# Reading a nanobody interface with a PIN domain protein

The starting design is a nanobody (VHH) modelled against a largely helical surface of a bacterial PIN domain protein.

Target sequence: MILIDSCGWLEFLADGPLAEDFAPYFKKPEEILTPAIVIYEVTKKIWQEQGKEKALLIAAQMQQTKIVPLDINLALGAAEVAIRYGLPMADAIIYATGSAFGCRVVTSDQHFKDLPGVIYFAK

Starting nanobody: QVQLQESGGGLVQAGGSLRLSCAVSGSTSIFPNMGWYRQAPGKQREFVASIKWIGSTDYRDSVKGRFTISRDNAKNTVYLQMNSLKPEDTAVYYCNARLSRSTSPSDENNYWGQGTQVTVSS

Folding the sequences together gives this model.
């Protein structure tokens, strides 16, 4: 299983410059682990740029993946990685969730660059 | 098993119109790019139009202003409205859906329909 960060979802949906790098990870949605905060970030961005209908559609389609809510254990782990690596709150929750499930994080966000367990694509 | 099924082809007089449809079955995957290609006898398959999940479109220059591509993301269906048809538009039209612009265009990232014949008589 792998965790696709919000930027990877958005790049794939837009068929943007990095879409081909992310595309192999979208072939089997049942093998994607998705923190609930990634649904929030993708839904909000699509809502702002494309409207409510497309936003609710992508939120529904993301439910084909394994959804992981933020619980107390993940929140404590996120606080630890935020302090250890200087990560913003959302990135820390994402990274801690990936670590807790043994998933690699697939992202183009520079905050994750050089962190262990990350597949990073430069913009 | 992912299958693409085209419909709406046929015989039409020059200046006429046709609407092609293509539905994806056997998958609930998101296809960031869907489109139409065509192939006339003795010619290579050529690009006609594409549309991204977010709605951005691209067209072959010779069809701009005459053809309109659209999609229904919830149904994984793509449409091609063809107006002001010319004899040179005669071809088999193929639907395409892809996860990416893979380096292996015949592989699992890239799906093709069986094609629908469009014939424009003068």
């Amino acid at each position: 299983m792998i965790l696709i960060d919000s930027c990877g979802w958005l790049e794939f949906l837009a068929d943007g410059p990095l879409a081909e790098d992310f595309a192999p990870y979208f072939k089997k949605p049942e093998e994607i682990l998705t923190p609930a905060i990634v649904i929030y970030e993708v839904t909000k961005k699509i809502w702002q740029e494309q409207g409510k209908e497309k936003a609710l559609l992508i939120a529904a389609q993301m439910q084909q993946t394994k959804i992981v809510p933020l619980d107390i254990n993940l929140a404590l782990g996120a606080a630890e990685v935020a302090i250890r690596y200087g990560l913003p709150m959302a990135d820390a929750i994402i990274y801690a969730t990936g670590s807790a499930f043994g998933c690699r994080v697939v992202t183009s966000d520079q905050h994750f660059k050089d962190l262990p367990g990350v597949i990073y694509f430069a913009k | 098993q992912v299958q693409l099924q085209e419909s709406g082809g046929g015989l039409v007089q020059a200046g006429g119109s046709l609407r092609l449809s293509c539905a994806v079955s056997g998958s609930t995957s998101i296809f960031p790019n869907m489109g139409w290609y065509r192939q006339a006898p003795g010619k290579q398959r050529e690009f006609v139009a594409s549309i991204k999940w977010i709605g951005s479109t691209d067209y072959r220059d010779s069809v701009k202003g005459r053809f309109t591509i659209s999609r229904d993301n919830a149904k994984n269906t793509v449409y091609l409205q063809m107006n002001s048809l010319k004899p040179e538009d005669t071809a088999v039209y193929y639907c395409n859906a892809r996860l990416s612009r893979s380096t292996s265009p015949s592989d699992e990232n890239n799906y093709w329909g069986q094609g629908t014949q469009v014939t424009v008589s003068s």

Numbering runs sequentially along each chain, not by an antibody scheme. All three binding loops reach the target. In CDR1, I30 and P32 rest on the target's F12, while T28 and N33 hydrogen-bond to its Q64 and D15. In CDR2, W53 lies among the target's L13, I46, K54 and I58, with I54 alongside. In CDR3, L99 meets the target's F12 and K27, and R101 and E108 form salt bridges with its D15 and K27, respectively.

Every structure here is modelled, and every binding effect is a prediction rather than a measurement. Each mutant is made from, and compared with, the incumbent: the best nanobody so far.

## Mutant 1

What does L to M at position 99, in CDR3, do?

Prediction: The modelled interface improves, and M99 is carried forward. Leucine touches the target's F12 and K27, whereas methionine lies against F12 and F26. A longer, unbranched side chain plausibly settles more easily against these aromatic rings.

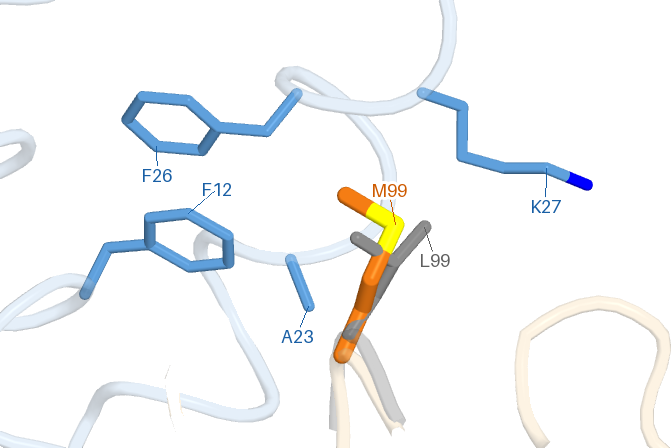
L to M at position 99 near the target's F12, F26 and K27, with the old side chain gray, the new one orange and target residues blue. In every panel, a dashed line is a polar contact in that particular model; the discussion ignores those that don't recur across predictions.

## Mutant 2

How does I to L at position 54, in CDR2, fare?

Prediction: Predicted affinity decreases, so I54 stays. Leucine keeps the contact with the target's A14 and the hydrogen bond involving backbone with its K54, and adds L13 and Q50. However, the binder's W53 trades the target's I46 for L57. Moving the branch point outward may unsettle the neighbouring tryptophan.

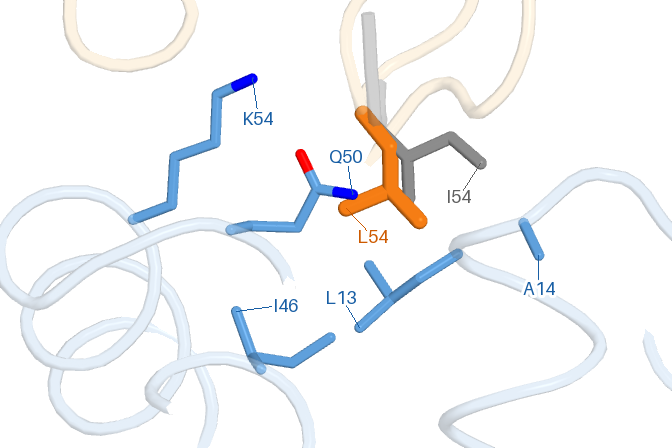
I to L at position 54, with the target's L13, A14, Q50 and K54.

## Mutant 3

What follows from M to Q at position 99?

Prediction: The change is predicted to be neutral, and the incumbent stands. Glutamine holds the target's F12 but not F26, while the binder's T28 gains a backbone hydrogen bond with the target's Q64. Glutamine is polar but resembles methionine in outline, suggesting that length and flexibility matter more here than hydrophobicity.

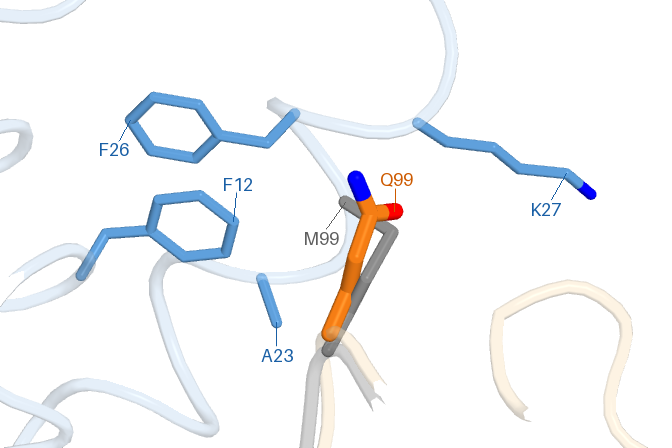
M to Q at position 99, beside the target's F12 and F26.

## Mutant 4

What is the effect of W to Y at position 53, in CDR2?

Prediction: The modelled interface deteriorates sharply, and W53 is retained. Tyrosine keeps the target's L13 and I58 and hydrogen-bonds to Q61, but lets go of I46 and K54. The binder's I54 and R101 also lose hydrogen bonds. The smaller ring probably cannot fill this mostly nonpolar site as tryptophan does.

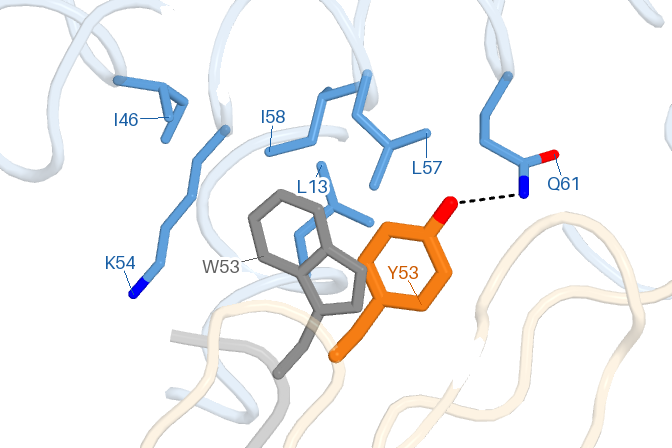
W to Y at position 53, among the target's L13, I46, K54, I58 and Q61.

## Mutant 5

What happens with N to S at position 109, in CDR3?

Prediction: Predicted affinity increases, and S109 joins the incumbent. Asparagine presses against the target's K27, which serine only grazes. Less bulk may ease crowding there, but the contacts do not settle the matter. The binder's T28 gains a backbone hydrogen bond with the target's Q64, as it also does in neutral mutant 3.

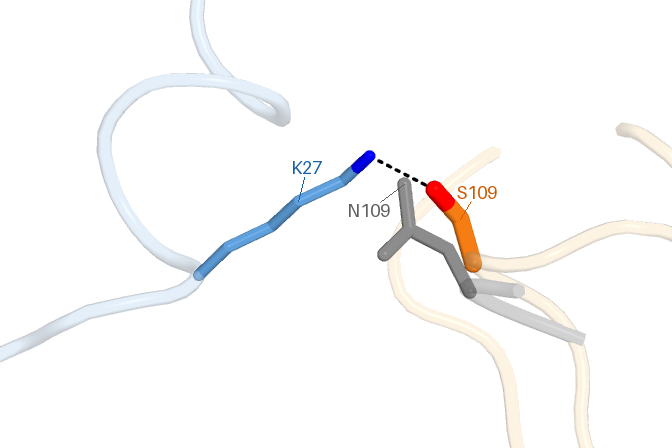
N to S at position 109, next to the target's K27.

## Mutant 6

How do W to F at position 53 and M to L at position 99 fare together?

Prediction: This mutant is far less likely to bind, by the model, and is dropped. It has no reliable placement, so new contacts cannot be read. Phenylalanine offers less surface for the target's L13, I46, K54 and I58, while leucine undoes the first change. Either could contribute.

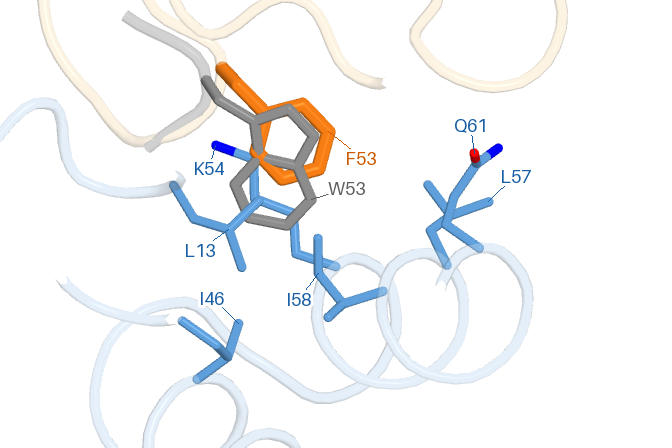
W to F at position 53, with the target's L13, I46, K54 and I58.

## Mutant 7

What does W to Y at position 53 do now that S109 is present?

Prediction: The change is again predicted to be strongly deleterious, so W53 remains. Tyrosine once more gains a hydrogen bond to the target's Q61 and gives up I46 and K54. The polar bond apparently cannot repay the lost packing in either background.

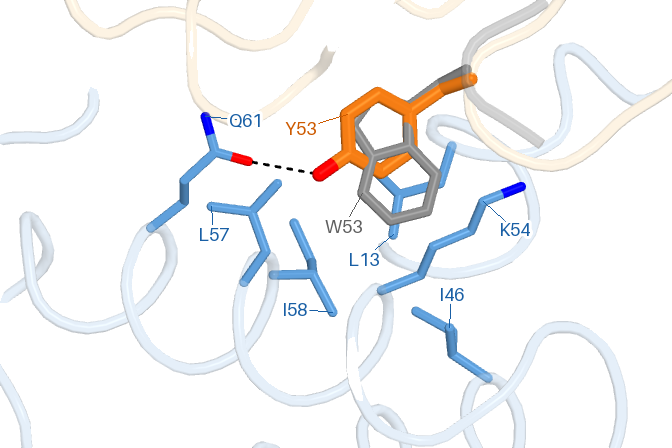
W to Y at position 53, near the target's I46, K54 and Q61.

## Mutant 8

What comes of W to S at position 53 with R to N at position 101, in CDR3?

Prediction: Predicted affinity decreases steeply, leaving the incumbent in place. The model finds no dependable binding arrangement. Serine is too small to replace the tryptophan ring, and uncharged asparagine cannot reproduce arginine's salt bridge with the target's D15. The two effects cannot be separated.

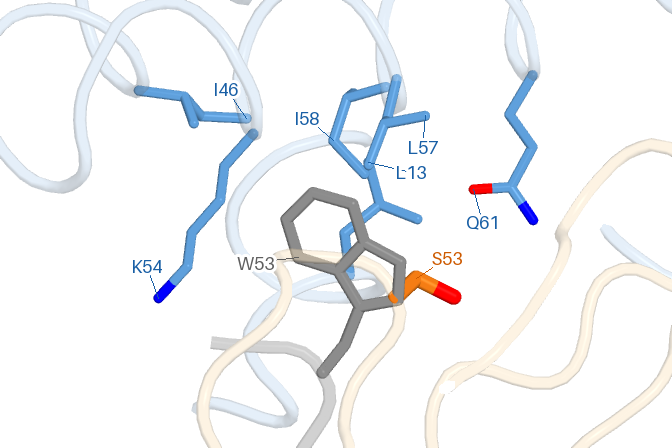
W to S at position 53, amid the target's L13, I46, K54 and I58.

## Mutant 9

What do T to N at position 28 and P to F at position 32, both in CDR1, do?

Prediction: The pair is predicted to be highly deleterious and is discarded. How this mutant sits is uncertain. In the incumbent, threonine hydrogen-bonds to the target's Q64, and proline rests on F12 and D15. Replacing compact, rigid proline with a large ring could distort the loop, though the asparagine may also matter.

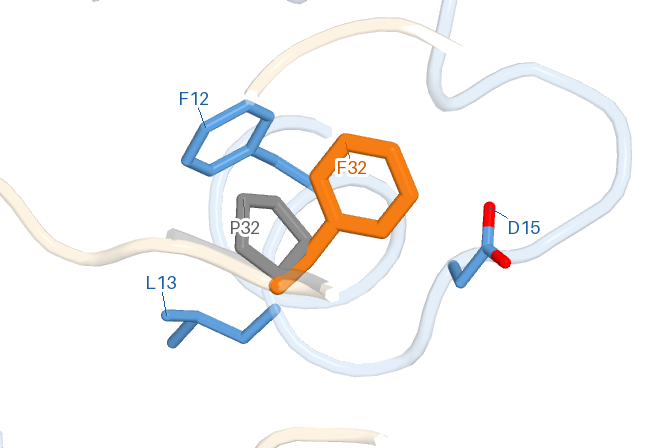
P to F at position 32, by the target's F12, L13 and D15.

## Mutant 10

How does T to I at position 28 combine with S to F at position 109?

Prediction: The modelled interface deteriorates greatly, and neither change is kept. Isoleucine touches the target's P29 and retains the backbone hydrogen bond with Q64, but lacks threonine's hydrogen-bonding hydroxyl. Phenylalanine spreads over the target's A23, P24 and K27. Meanwhile, the binder's W53 and I54 lose the target's I58 and A14, respectively. Extra packing at the edges may come at CDR2's expense.

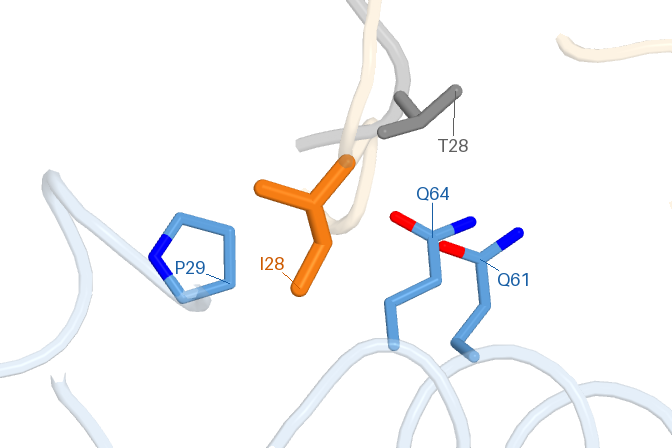
T to I at position 28, with the target's P29, Q61 and Q64.

## Mutant 11

What results from M to F at position 99 plus S to R at position 102, both in CDR3?

Prediction: Binding becomes less likely, by the model, so the incumbent stays. Phenylalanine meets the target's F12, F26 and K27, just as methionine does in the incumbent. Arginine forms a salt bridge with the target's E20, which serine hardly reaches. These contacts do not explain the decline, and neither change can be singled out.

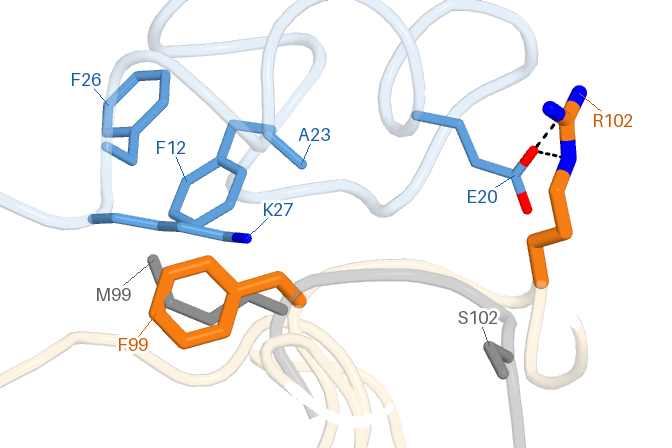
M to F at position 99 and S to R at position 102, with the target's F12, E20, F26 and K27.

## Mutant 12

What about W to K at position 53 together with I to Y at position 54?

Prediction: A large decrease in affinity is predicted, and the mutant is set aside. No convincing complex emerges. Lysine would bring positive charge into a largely nonpolar site near the target's own K54, and tyrosine would add bulk beside its A14 and Q50. Both are plausible liabilities.

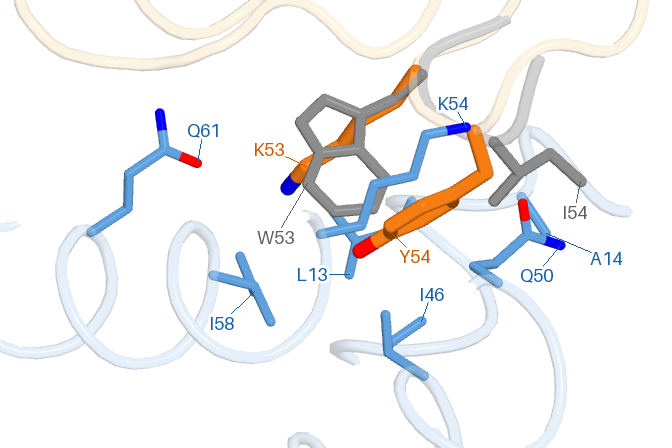
W to K at position 53 and I to Y at position 54, laid onto the earlier design's pose near the target's L13, A14, I46 and K54.

## Mutant 13

How does I to F at position 54 fare?

Prediction: The modelled interface deteriorates markedly, so I54 is kept. Phenylalanine adds the target's L13 and I46 to isoleucine's contacts, but the binder's W53 loses I46 and picks up L57. The ring seems to compete for space that tryptophan uses, echoing mutant 2 at greater cost.

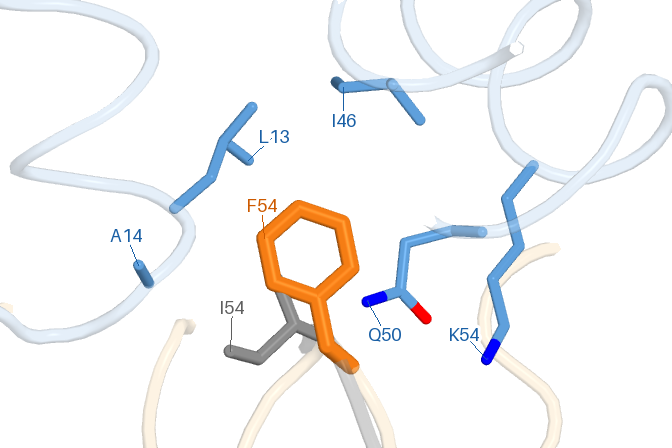
I to F at position 54, among the target's L13, A14, I46 and Q50.

## Mutant 14

What does M to L at position 99 do on its own?

Prediction: The reversal is predicted to be deleterious, and M99 remains. Leucine touches the target's F12 and K27 but misses F26. Since glutamine also misses F26 without penalty, leucine's shorter, branched shape is a likelier cause than that contact alone.

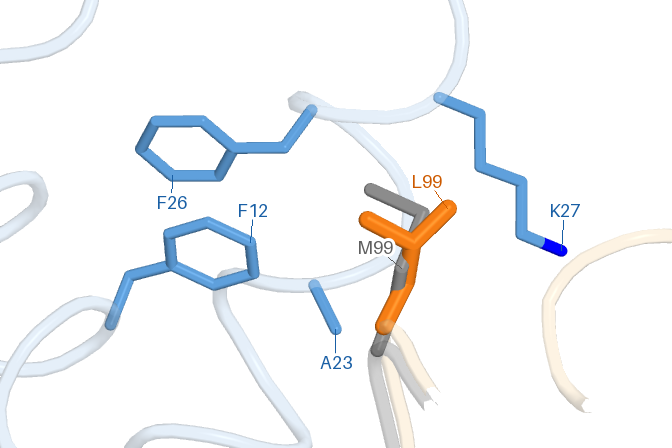
M to L at position 99, with the target's F12, F26 and K27.

## Mutant 15

What is the effect of N to L at position 33, in CDR1?

Prediction: Predicted affinity is essentially unchanged, and the incumbent keeps N33. Leucine gives up the hydrogen bond to the target's D15 and only brushes it, while the binder's R101 packs closer to that aspartate. The bond appears dispensable, perhaps because R101 already engages D15.

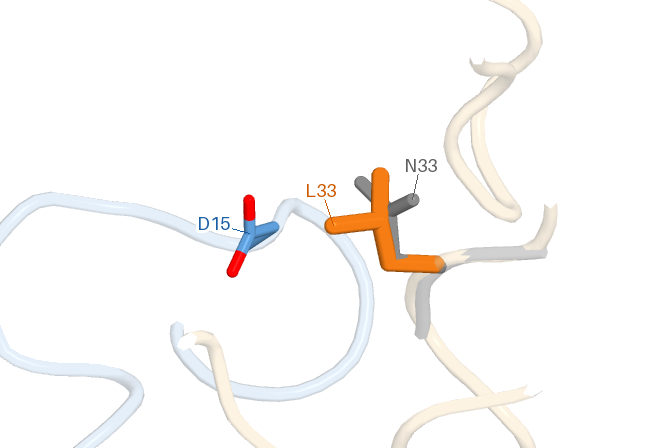
N to L at position 33, beside the target's D15.

## Mutant 16

What follows from M to G at position 99?

Prediction: The model makes binding much less likely, so M99 stays. With no side chain, glycine scarcely reaches the target's F12 and loses F26 and K27. The binder's T28 and R101 shed hydrogen bonds too. An empty space and a looser loop probably both contribute.

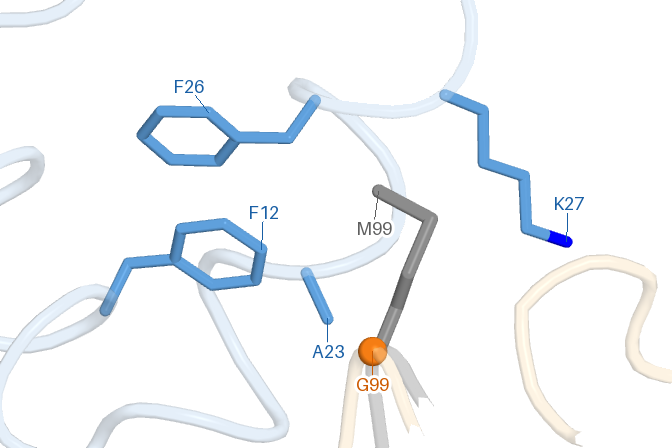
M to G at position 99, facing the target's F12, A23, F26 and K27.

## Mutant 17

How do K to A at position 52 and I to V at position 54, both in CDR2, fare together?

Prediction: The modelled interface improves, and both changes enter the incumbent. Alanine largely gives up lysine's contact with the target's D15, which gains a salt bridge from the binder's R98. Valine keeps isoleucine's contacts, and both V54 and W53 now form backbone-to-backbone hydrogen bonds with the target's L13. W53 adds the target's L57 without surrendering I46, although M99 loses F12. Smaller side chains may let CDR2 seat closer, but neither change can take sole credit.

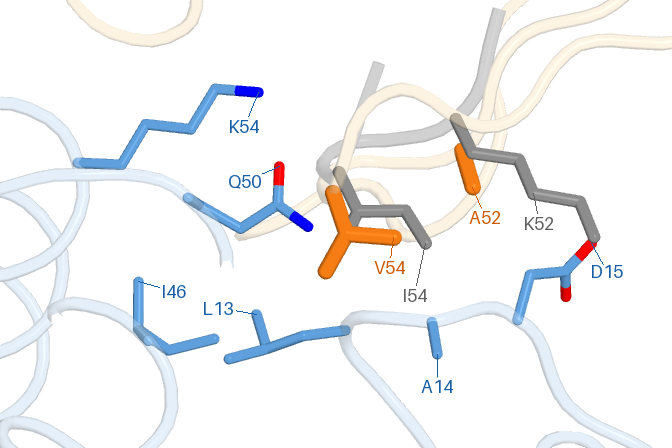
K to A at position 52 and I to V at position 54, with the target's L13, A14, D15 and Q50.

## The final design

Mutant 17 is the best overall, carrying A52, V54, M99 and S109. It is predicted to bind far better than the starting design, and its interface is modelled with confidence.

Final nanobody: QVQLQESGGGLVQAGGSLRLSCAVSGSTSIFPNMGWYRQAPGKQREFVASIAWVGSTDYRDSVKGRFTISRDNAKNTVYLQMNSLKPEDTAVYYCNARMSRSTSPSDESNYWGQGTQVTVSS

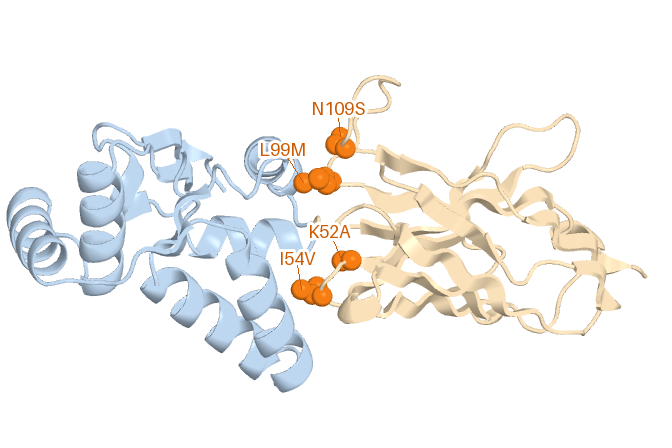
The final complex, with the target pale blue, the binder pale orange and side chains that differ from the start as orange spheres.

## What this target wants

The predictions favor tryptophan at binder position 53, filling the site formed by the target's L13, I46, K54, L57 and I58. Beside it, they favor a compact, beta-branched residue at 54, with valine paired with alanine at 52 doing best. Position 99 suits a long, unbranched side chain, methionine or glutamine, and serine is preferred to asparagine at 109.

Around these, the best model retains the binder's T28 against the target's Q64, I30 and P32 against F12, and R101 against D15, although none is tested alone. Position 33 tolerates leucine.

The predictions argue against replacing W53, placing leucine or an aromatic ring at 54, and using leucine or glycine at 99. Added contacts are no guarantee of predicted gain, especially when they disturb the tryptophan's packing.